Scientist: What surface does this antibody Fv cover on its target, a DUF3892 domain-containing protein from Kushneria?

Target: MHYRRVMATGCDPRGRITRLCNFSTGWVLVTATQAIREIETGRCQYYIQDDCGSSDLIVTRDREGCQLQVDPAGASRITLVNLLNC

Starting design: VH: QVQLQESGPGLVKPSETLSLTCTVSGGSISSGLRQWGWIRQPPGKGLEWIGSIVLGKLTLYNPSLKSRVTISVDTSKNQFSLKMNSMTAADTAVYYCARTGYHLSDSEESIEGNAFAYWGQGTLVTVSS VL: QSALTQPPSVSGAPGQRVAISCTGSSANIGLSSYVHWYQQLPRTAPKLLIYGNNKRPSGVPDRFSGSQSGTSASLVITGLQPEDEADYFCQSSDEALEYKVFGTGTKVTVL

Predicted complex (target, then binder):
């Protein structure tokens, strides 16, 4: 399992996350679709981090499909849409 | 083909501020997810990452240098710059500017890279009293 | 900040195989899953040789290969040629702390 820090996000006009970005290691951008598959198969875990701590990303489902959200049990306080836009 | 060229003084006095500029040609500094970085190499020694700027505004700095380093962008000149305060003899080095490279995965659902694929020729900065 | 540890030098005859190790100098740096390699010919800027542990940019011969396991990585040169005489640097990063670190460098000598 690879742990991947999310440093920036992109979203659609409704605020649904469509892509995740990193600028420190070998991965740069993944689509939300790919990240969801990686989380669900146990290949990767994605997380955010701020001064308060870290939180994993989790997959939630609604009538429009899967989406990424911050695990509310995590210690960080920043939201995905308020990260830097990529 | 993207090309990078460092410019600035080759000699700096102790305690003064180094100011270097990297001029980019063959591509836009404001395009995409590319990182624009500064790396230095003391003569006969290894490489040290100083810092990078990405998306024209996010700066990432080597923690050991962060208190005295500023990296900035001038998009109208297609340039990015390094300022480093309080120079000492230990800061004598060749200073390189560089840009990361990346490629789209076969599935087109990811971009990988983040390694410095394009480098300037380097400029020697000597700190001497 | 610590540098990644590399042997100061390795050597081989033309046609032979050489390997260069790159080992984390602390637990945080050694936990990065991505290692890049640069070749630096005398008096020139570094050139990207391997990225993302084992991927070659366009134009890098397949006699250069990389691997990563645990807290260490390796660059292997097979079919060693005189033009491979250079310094080689690994580079990794701490994803959580967002900084990049280079190895101490290895001089490859072709005998």
């Amino acid at each position: 399992m690879h742990y991947r820090r999310v440093m920036a996000t992109g979203c659609d006009p409704r605020g649904r996350i469509t892509r995740l970005c990193n600028f420190s290691t070998g991965w740069v951008l993944v689509t939300a679709t790919q990240a969801i598959r990686e989380i669900e198969t146990g290949r990767c875990q994605y997380y955010i981090q701020d001064d308060c701590g870290s939180s994993d990303l989790i997959v939630t489902r609604d009538r429009e499909g899967c989406q990424l959200q911050v695990d509310p049990a995590g210690a960080s306080r920043i939201t995905l849409v308020n990260l830097l836009n990529c | 083909q993207v090309q990078l060229q460092e410019s600035g003084p080759g000699l700096v006095k102790p305690s003064e501020t180094l100011s270097l500029t990297c001029t980019v040609s063959g591509g836009s500094i404001s395009s995409g997810l590319r990182q624009w970085g500064w790396i230095r190499q003391p003569p006969g020694k290894g490489l040290e990452w100083i810092g990078s700027i990405v998306l024209g505004k996010l700066t990432l700095y080597n923690p050991s240098l962060k208190s005295r380093v500023t990296i900035s962008v001038d998009t109208s000149k297609n340039q990015f710059s390094l300022k480093m305060n309080s120079m000492t003899a230990a800061d004598t080095a060749v200073y390189y500017c560089a840009r990361t490279g990346y490629h789209l995965s076969d599935s087109e659902e990811s971009i990988e890279g983040n390694a410095f694929a394009y480098w300037g020729q380097g400029t020697l900065v000597t700190v001497s009293s | 900040q610590s540098a990644l540890t590399q042997p100061p030098s390795v050597s081989g005859a033309p046609g032979q195989r050489v390997a260069i190790s790159c080992t984390g100098s602390s637990a945080n740096i050694g936990l990065s899953s991505y290692v890049h390699w640069y070749q630096q010919l005398p008096r020139t800027a570094p050139k990207l040789l391997i990225y993302g542990n084992n991927k070659r940019p366009s134009g890098v011969p397949d006699r250069f290969s990389g691997s990563q396991s645990g807290t260490s990585a390796s660059l292997v040169i097979t079919g060693l040629q005189p033009e491979d005489e250079a310094d080689y640097f690994c580079q990794s990063s701490d994803e959580a702390l967002e900084y990049k670190v280079f190895g101490t460098g290895t001089k490859v000598t072709v005998l």

Colleague: Numbering sequentially along each chain, it covers the target's loop from Phe23 to Trp27, the following strand through Thr31, and nearby residues including Arg5, Arg37 and Leu84. Nothing here is measured in a lab: the structures and every effect are computed.

Scientist: Does the candidate with heavy Asn114Trp and light Glu95Lys bind more tightly than the starting design?

Colleague: No, predicted binding is weaker. In CDR-H3, tryptophan trades asparagine's hydrogen bonds to the target's Thr25 and Trp27 backbone for one to Asn22. In CDR-L3, lysine loses glutamate's hydrogen bonds and brings positive charge near the target's Arg4 and Arg5. Either substitution could be responsible.

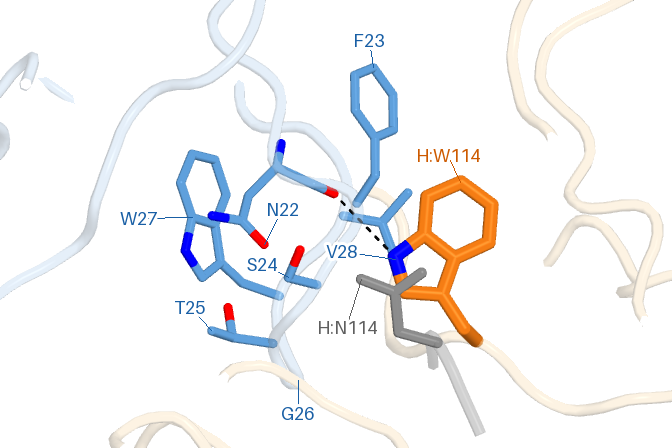
Heavy Asn114Trp beside target Asn22 to Val28, with the old side chain gray, the new one orange and target residues blue. Throughout, dashed lines are the polar contacts of just the one model drawn; a bond that most other predictions lack is treated as absent in the text.

Scientist: Should heavy Lys57Arg bind worse than the working design?

Colleague: No, it should bind about the same. This CDR-H2 lysine rests against the target's Leu84, while arginine finds no lasting contact, so that touch seems dispensable.

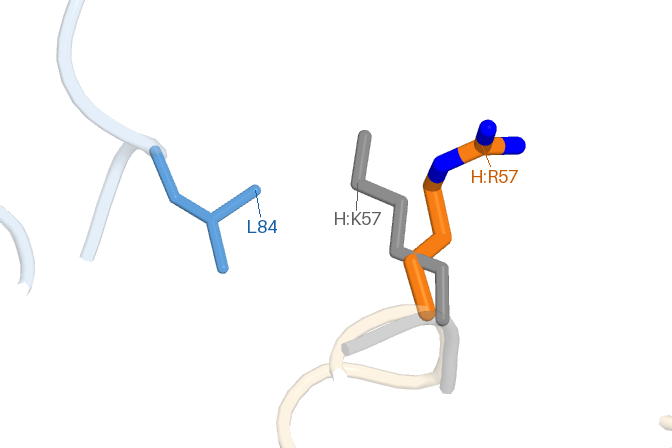
Heavy Lys57Arg near target Leu84.

Scientist: Does heavy Leu33Ala damage the interface?

Colleague: Yes, predicted binding suffers. The CDR-H1 leucine lies against the target's Phe23, Val28 and Leu29. Alanine only grazes the first two, probably leaving this hydrophobic patch poorly covered.

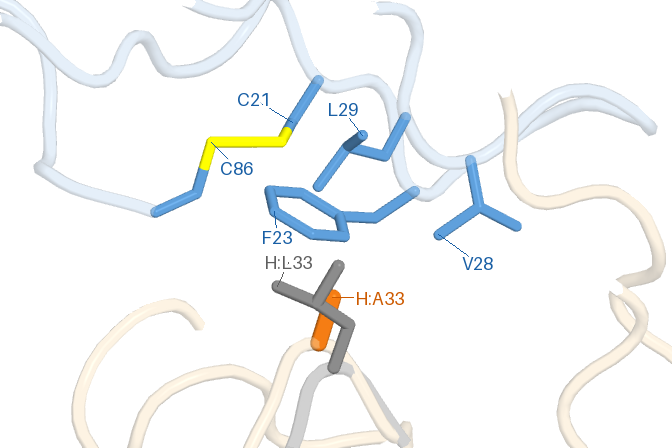
Heavy Leu33Ala with target Phe23, Val28 and Leu29.

Scientist: Tell me what heavy Asn114Phe with light His36Gln does to affinity.

Colleague: It leaves predicted affinity about unchanged. Phenylalanine gives up asparagine's hydrogen bonds but meets the target's Phe23 and Val28, so nonpolar contact may compensate. Light position 36, in CDR-L1, makes no stable target contact either way.

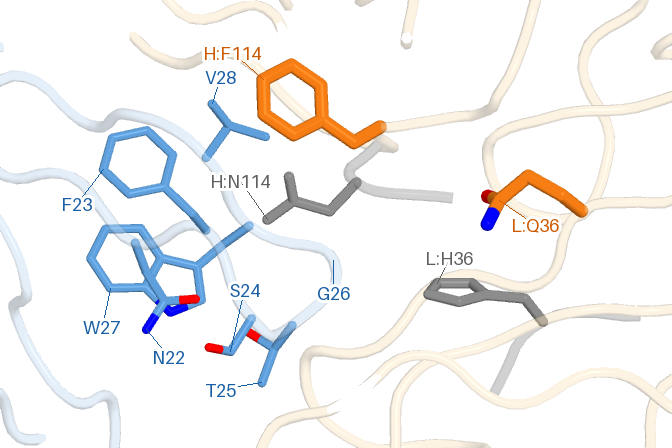
Heavy Asn114Phe and light His36Gln, with target Asn22 to Val28.

Scientist: Does pairing heavy Leu33Phe with heavy Glu109Asp tighten binding?

Colleague: No, it is expected to weaken it. Phenylalanine reaches the target's Cys86 but leaves Phe23. In CDR-H3, the shorter aspartate keeps the hydrogen bonds to the target's Thr31 but loses the salt bridge with Arg37. I can't separate the two effects.

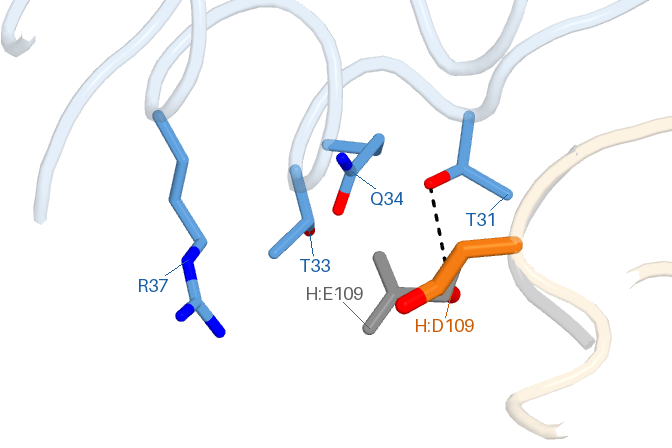
Heavy Glu109Asp with target Thr31, Gln34 and Arg37.

Scientist: Should we expect worse binding from heavy Tyr102Gly with light Ser33Gly?

Colleague: Yes, it is predicted to be worse. The CDR-H3 tyrosine only brushes the target's Val28, and neither the CDR-L1 serine nor the glycines hold a target contact. Heavy Glu109 lets go of the target's Thr31. Glycine may loosen the loops, but direct contacts explain little.

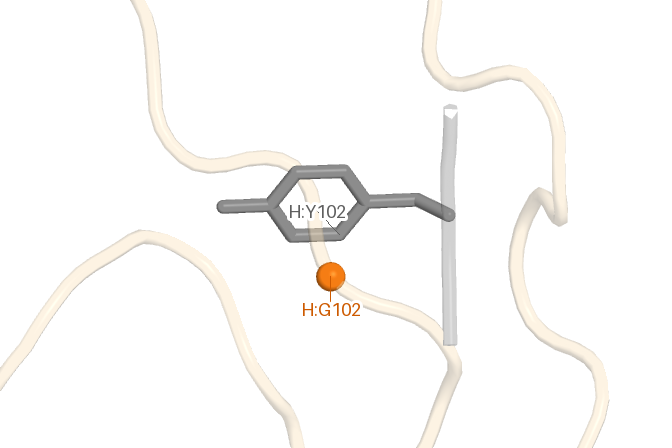
Heavy Tyr102Gly, with the old binder laid onto the new pose and no target residue close enough to draw.

Scientist: Do heavy Ile111Arg and heavy Asn114Gly harm the interface?

Colleague: Yes, modelled binding suffers. Ile111 in CDR-H3 pairs its backbone with the target's Val28 and Leu29 and nestles against them. Arginine loses all that and just skims Gly26, while glycine drops asparagine's contacts. Losing the strand pairing is a plausible cause, though neither substitution is isolated.

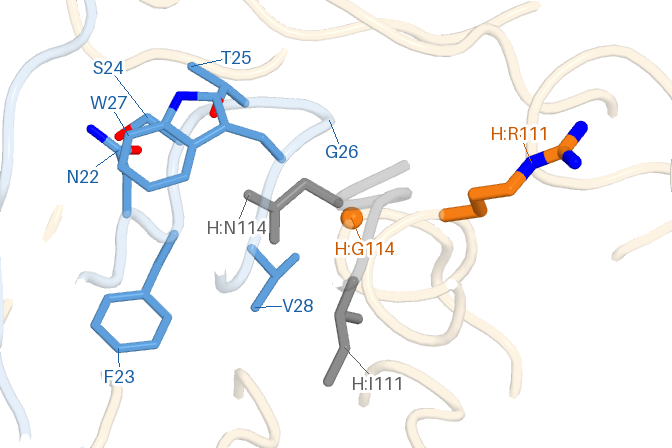
Heavy Ile111Arg and Asn114Gly with target Asn22 to Val28.

Scientist: What does light Ser93Leu do to affinity?

Colleague: Computed affinity stays about level. The CDR-L3 serine hydrogen-bonds to the backbone of the target's Ser24, whereas leucine leans on Ser24 and Thr25, apparently an even trade.

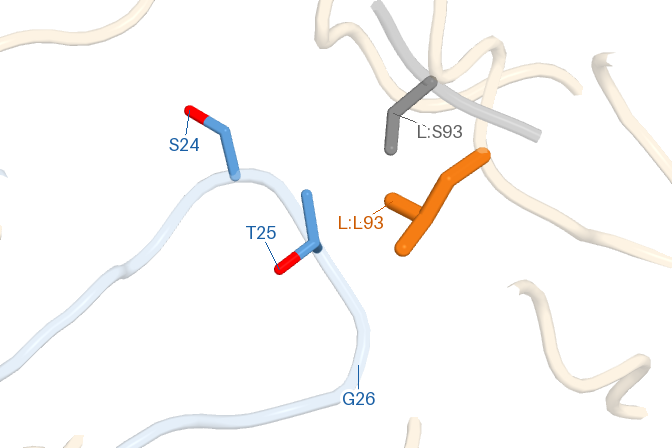
Light Ser93Leu with target Ser24, Thr25 and Gly26.

Scientist: Does light Glu95Leu with light Lys100Trp bind more tightly?

Colleague: No, predicted binding is essentially unchanged. Leucine loses glutamate's hydrogen bonds to the target's Arg5, Asn22 and Trp27. Tryptophan, also in CDR-L3, replaces lysine's bond to the target's Phe23 backbone with contact against Ser24 and Thr25. Those polar contacts look replaceable.

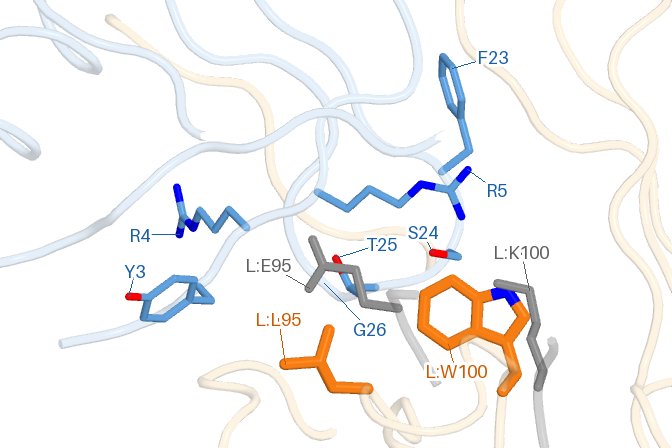
Light Glu95Leu and Lys100Trp with target Arg4, Arg5 and Phe23 to Gly26.

Scientist: Should light Glu95Trp alone bind worse?

Colleague: No, it should bind much like the working design. Tryptophan abandons glutamate's hydrogen bonds and settles against the target's Tyr3 and Tyr47. The position evidently tolerates uncharged replacements.

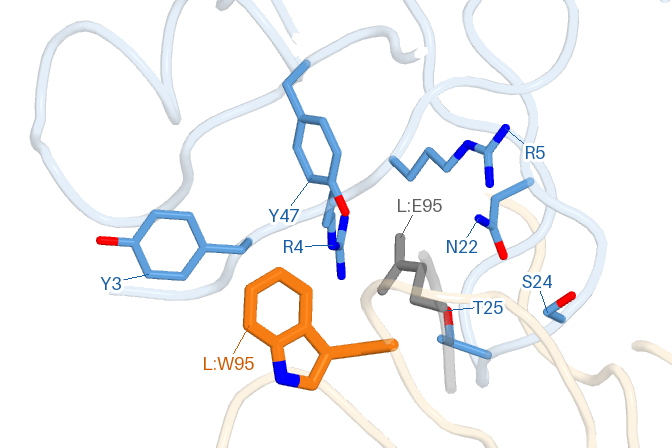
Light Glu95Trp with target Tyr3, Arg4, Arg5 and Tyr47.

Scientist: Is the interface damaged by heavy Ser110Gly with heavy Gly113Thr?

Colleague: Yes, predicted binding declines. These CDR-H3 residues originally touch the target's Val30 and bond to its Gly26 backbone, respectively. Both replacements engage Val28 instead, and heavy Ile111 loses its hold there. The loop seems to slip out of register with the strand.

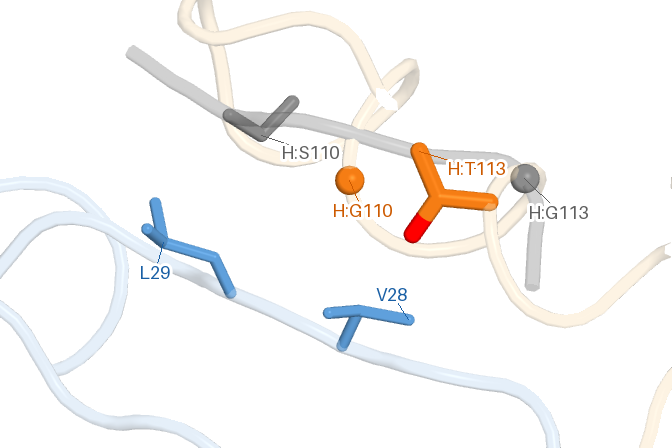
Heavy Ser110Gly and Gly113Thr near target Val28 and Leu29, with the old binder laid onto the new pose.

Scientist: Tell me how heavy Leu58Gly with heavy Ile111Pro affects affinity.

Colleague: It lowers predicted affinity sharply. The complex is too uncertain to read new contacts from. Glycine removes a CDR-H2 side chain that covers the target's Phe23 and Leu84, and proline lacks the backbone NH used in strand pairing. Either could be costly.

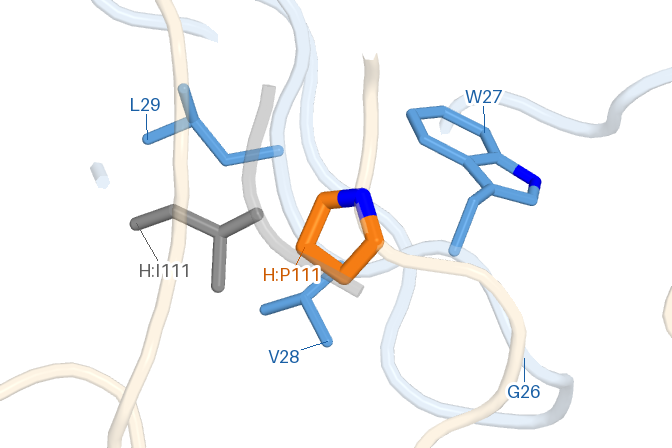
Heavy Ile111Pro near target Gly26 to Leu29, with the variant laid onto the earlier design's pose.

Scientist: Does light Ser32Asp bind more tightly?

Colleague: Yes, it is predicted to bind far more tightly, and it becomes the working design. The CDR-L1 serine has no stable target contact. Aspartate forms a salt bridge with the target's Arg4, hydrogen-bonds to His2, sits against Trp27 and pairs its backbone with Gly26. A short acidic side chain appears well matched to this basic edge. Heavy Glu109 loses contact with the target's Thr31, suggesting that contact is optional.

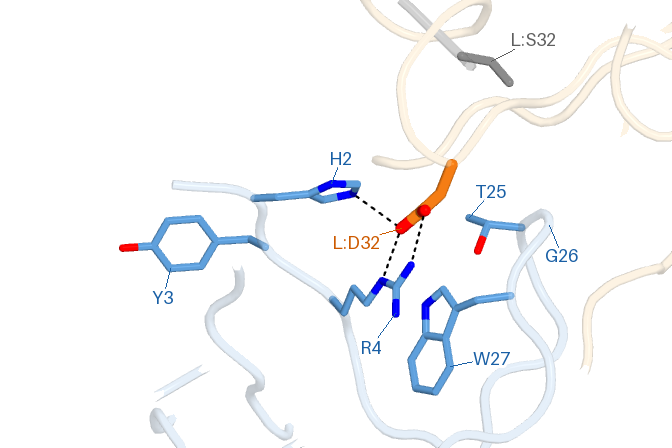
Light Ser32Asp with target His2, Arg4, Gly26 and Trp27, the old binder laid onto the new pose.

Scientist: Should heavy Leu33Phe with heavy Leu55Val bind worse than this working design?

Colleague: Yes, far worse by prediction. Phenylalanine here retains leucine's partners, but the shorter valine in CDR-H2 no longer reaches the target's Phe23 or Leu84. Heavy Gln35 and Leu60 also stop packing against that Phe23. This points toward valine, although phenylalanine appears only in weaker candidates and may contribute.

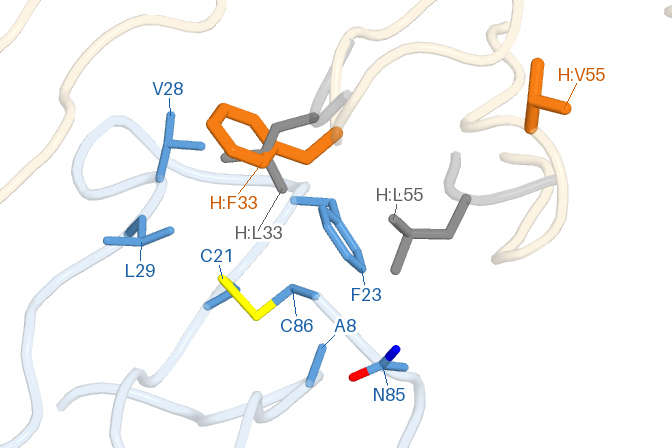
Heavy Leu33Phe and Leu55Val with target Phe23, Val28, Leu29 and Cys86.

Scientist: Do heavy Gly101Glu and light Leu31Pro damage the interface?

Colleague: No, predicted binding improves, and both are kept. Heavy position 101, in CDR-H3, holds no target contact before or after, and the CDR-L1 proline touches the target's His2 as leucine does. Light Asp32 gains packing against the target's Arg4, and heavy Leu55 reaches its Cys86. Proline may steady the loop, but neither substitution can take the credit alone.

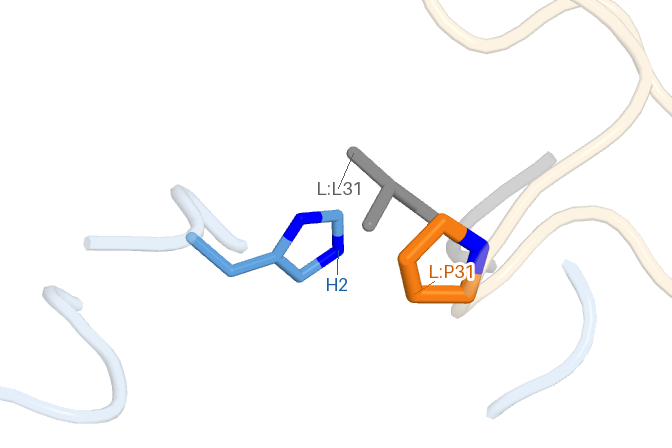
Light Leu31Pro beside target His2.

Scientist: Which design is best overall?

Colleague: The one carrying light Ser32Asp, light Leu31Pro and heavy Gly101Glu. Its modelled interface is confident, and its predicted binding is far better than the start's.

Final design: VH: QVQLQESGPGLVKPSETLSLTCTVSGGSISSGLRQWGWIRQPPGKGLEWIGSIVLGKLTLYNPSLKSRVTISVDTSKNQFSLKMNSMTAADTAVYYCARTEYHLSDSEESIEGNAFAYWGQGTLVTVSS VL: QSALTQPPSVSGAPGQRVAISCTGSSANIGPDSYVHWYQQLPRTAPKLLIYGNNKRPSGVPDRFSGSQSGTSASLVITGLQPEDEADYFCQSSDEALEYKVFGTGTKVTVL

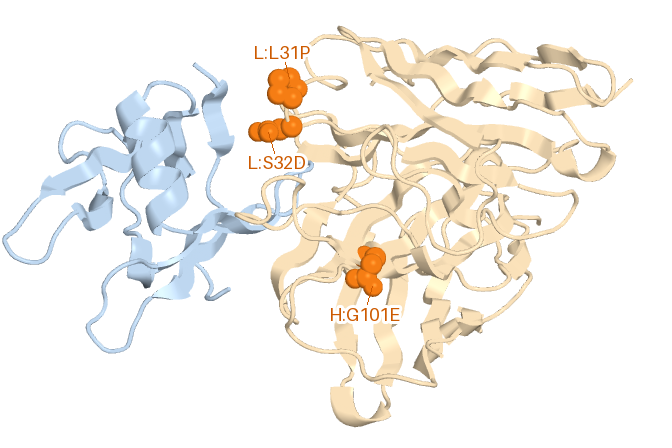
The final complex, target pale blue and binder pale orange, with side chains that differ from the start as orange spheres.

Scientist: So what does this target want from a binder?

Colleague: The predictions favor aspartate at light 32, facing the target's His2 and Arg4, perhaps helped by proline at light 31 and glutamate at heavy 101. They favor leucines at heavy 33, 55 and 58 around the target's Phe23, and heavy Ile111 and Gly113 pairing with its backbone from Gly26 to Leu29. Heavy 57 and light 93 and 95 tolerate some change. Avoid shrinking those leucines or disturbing the CDR-H3 pairing, remembering that among these positions only heavy Leu33Ala shows a loss on its own.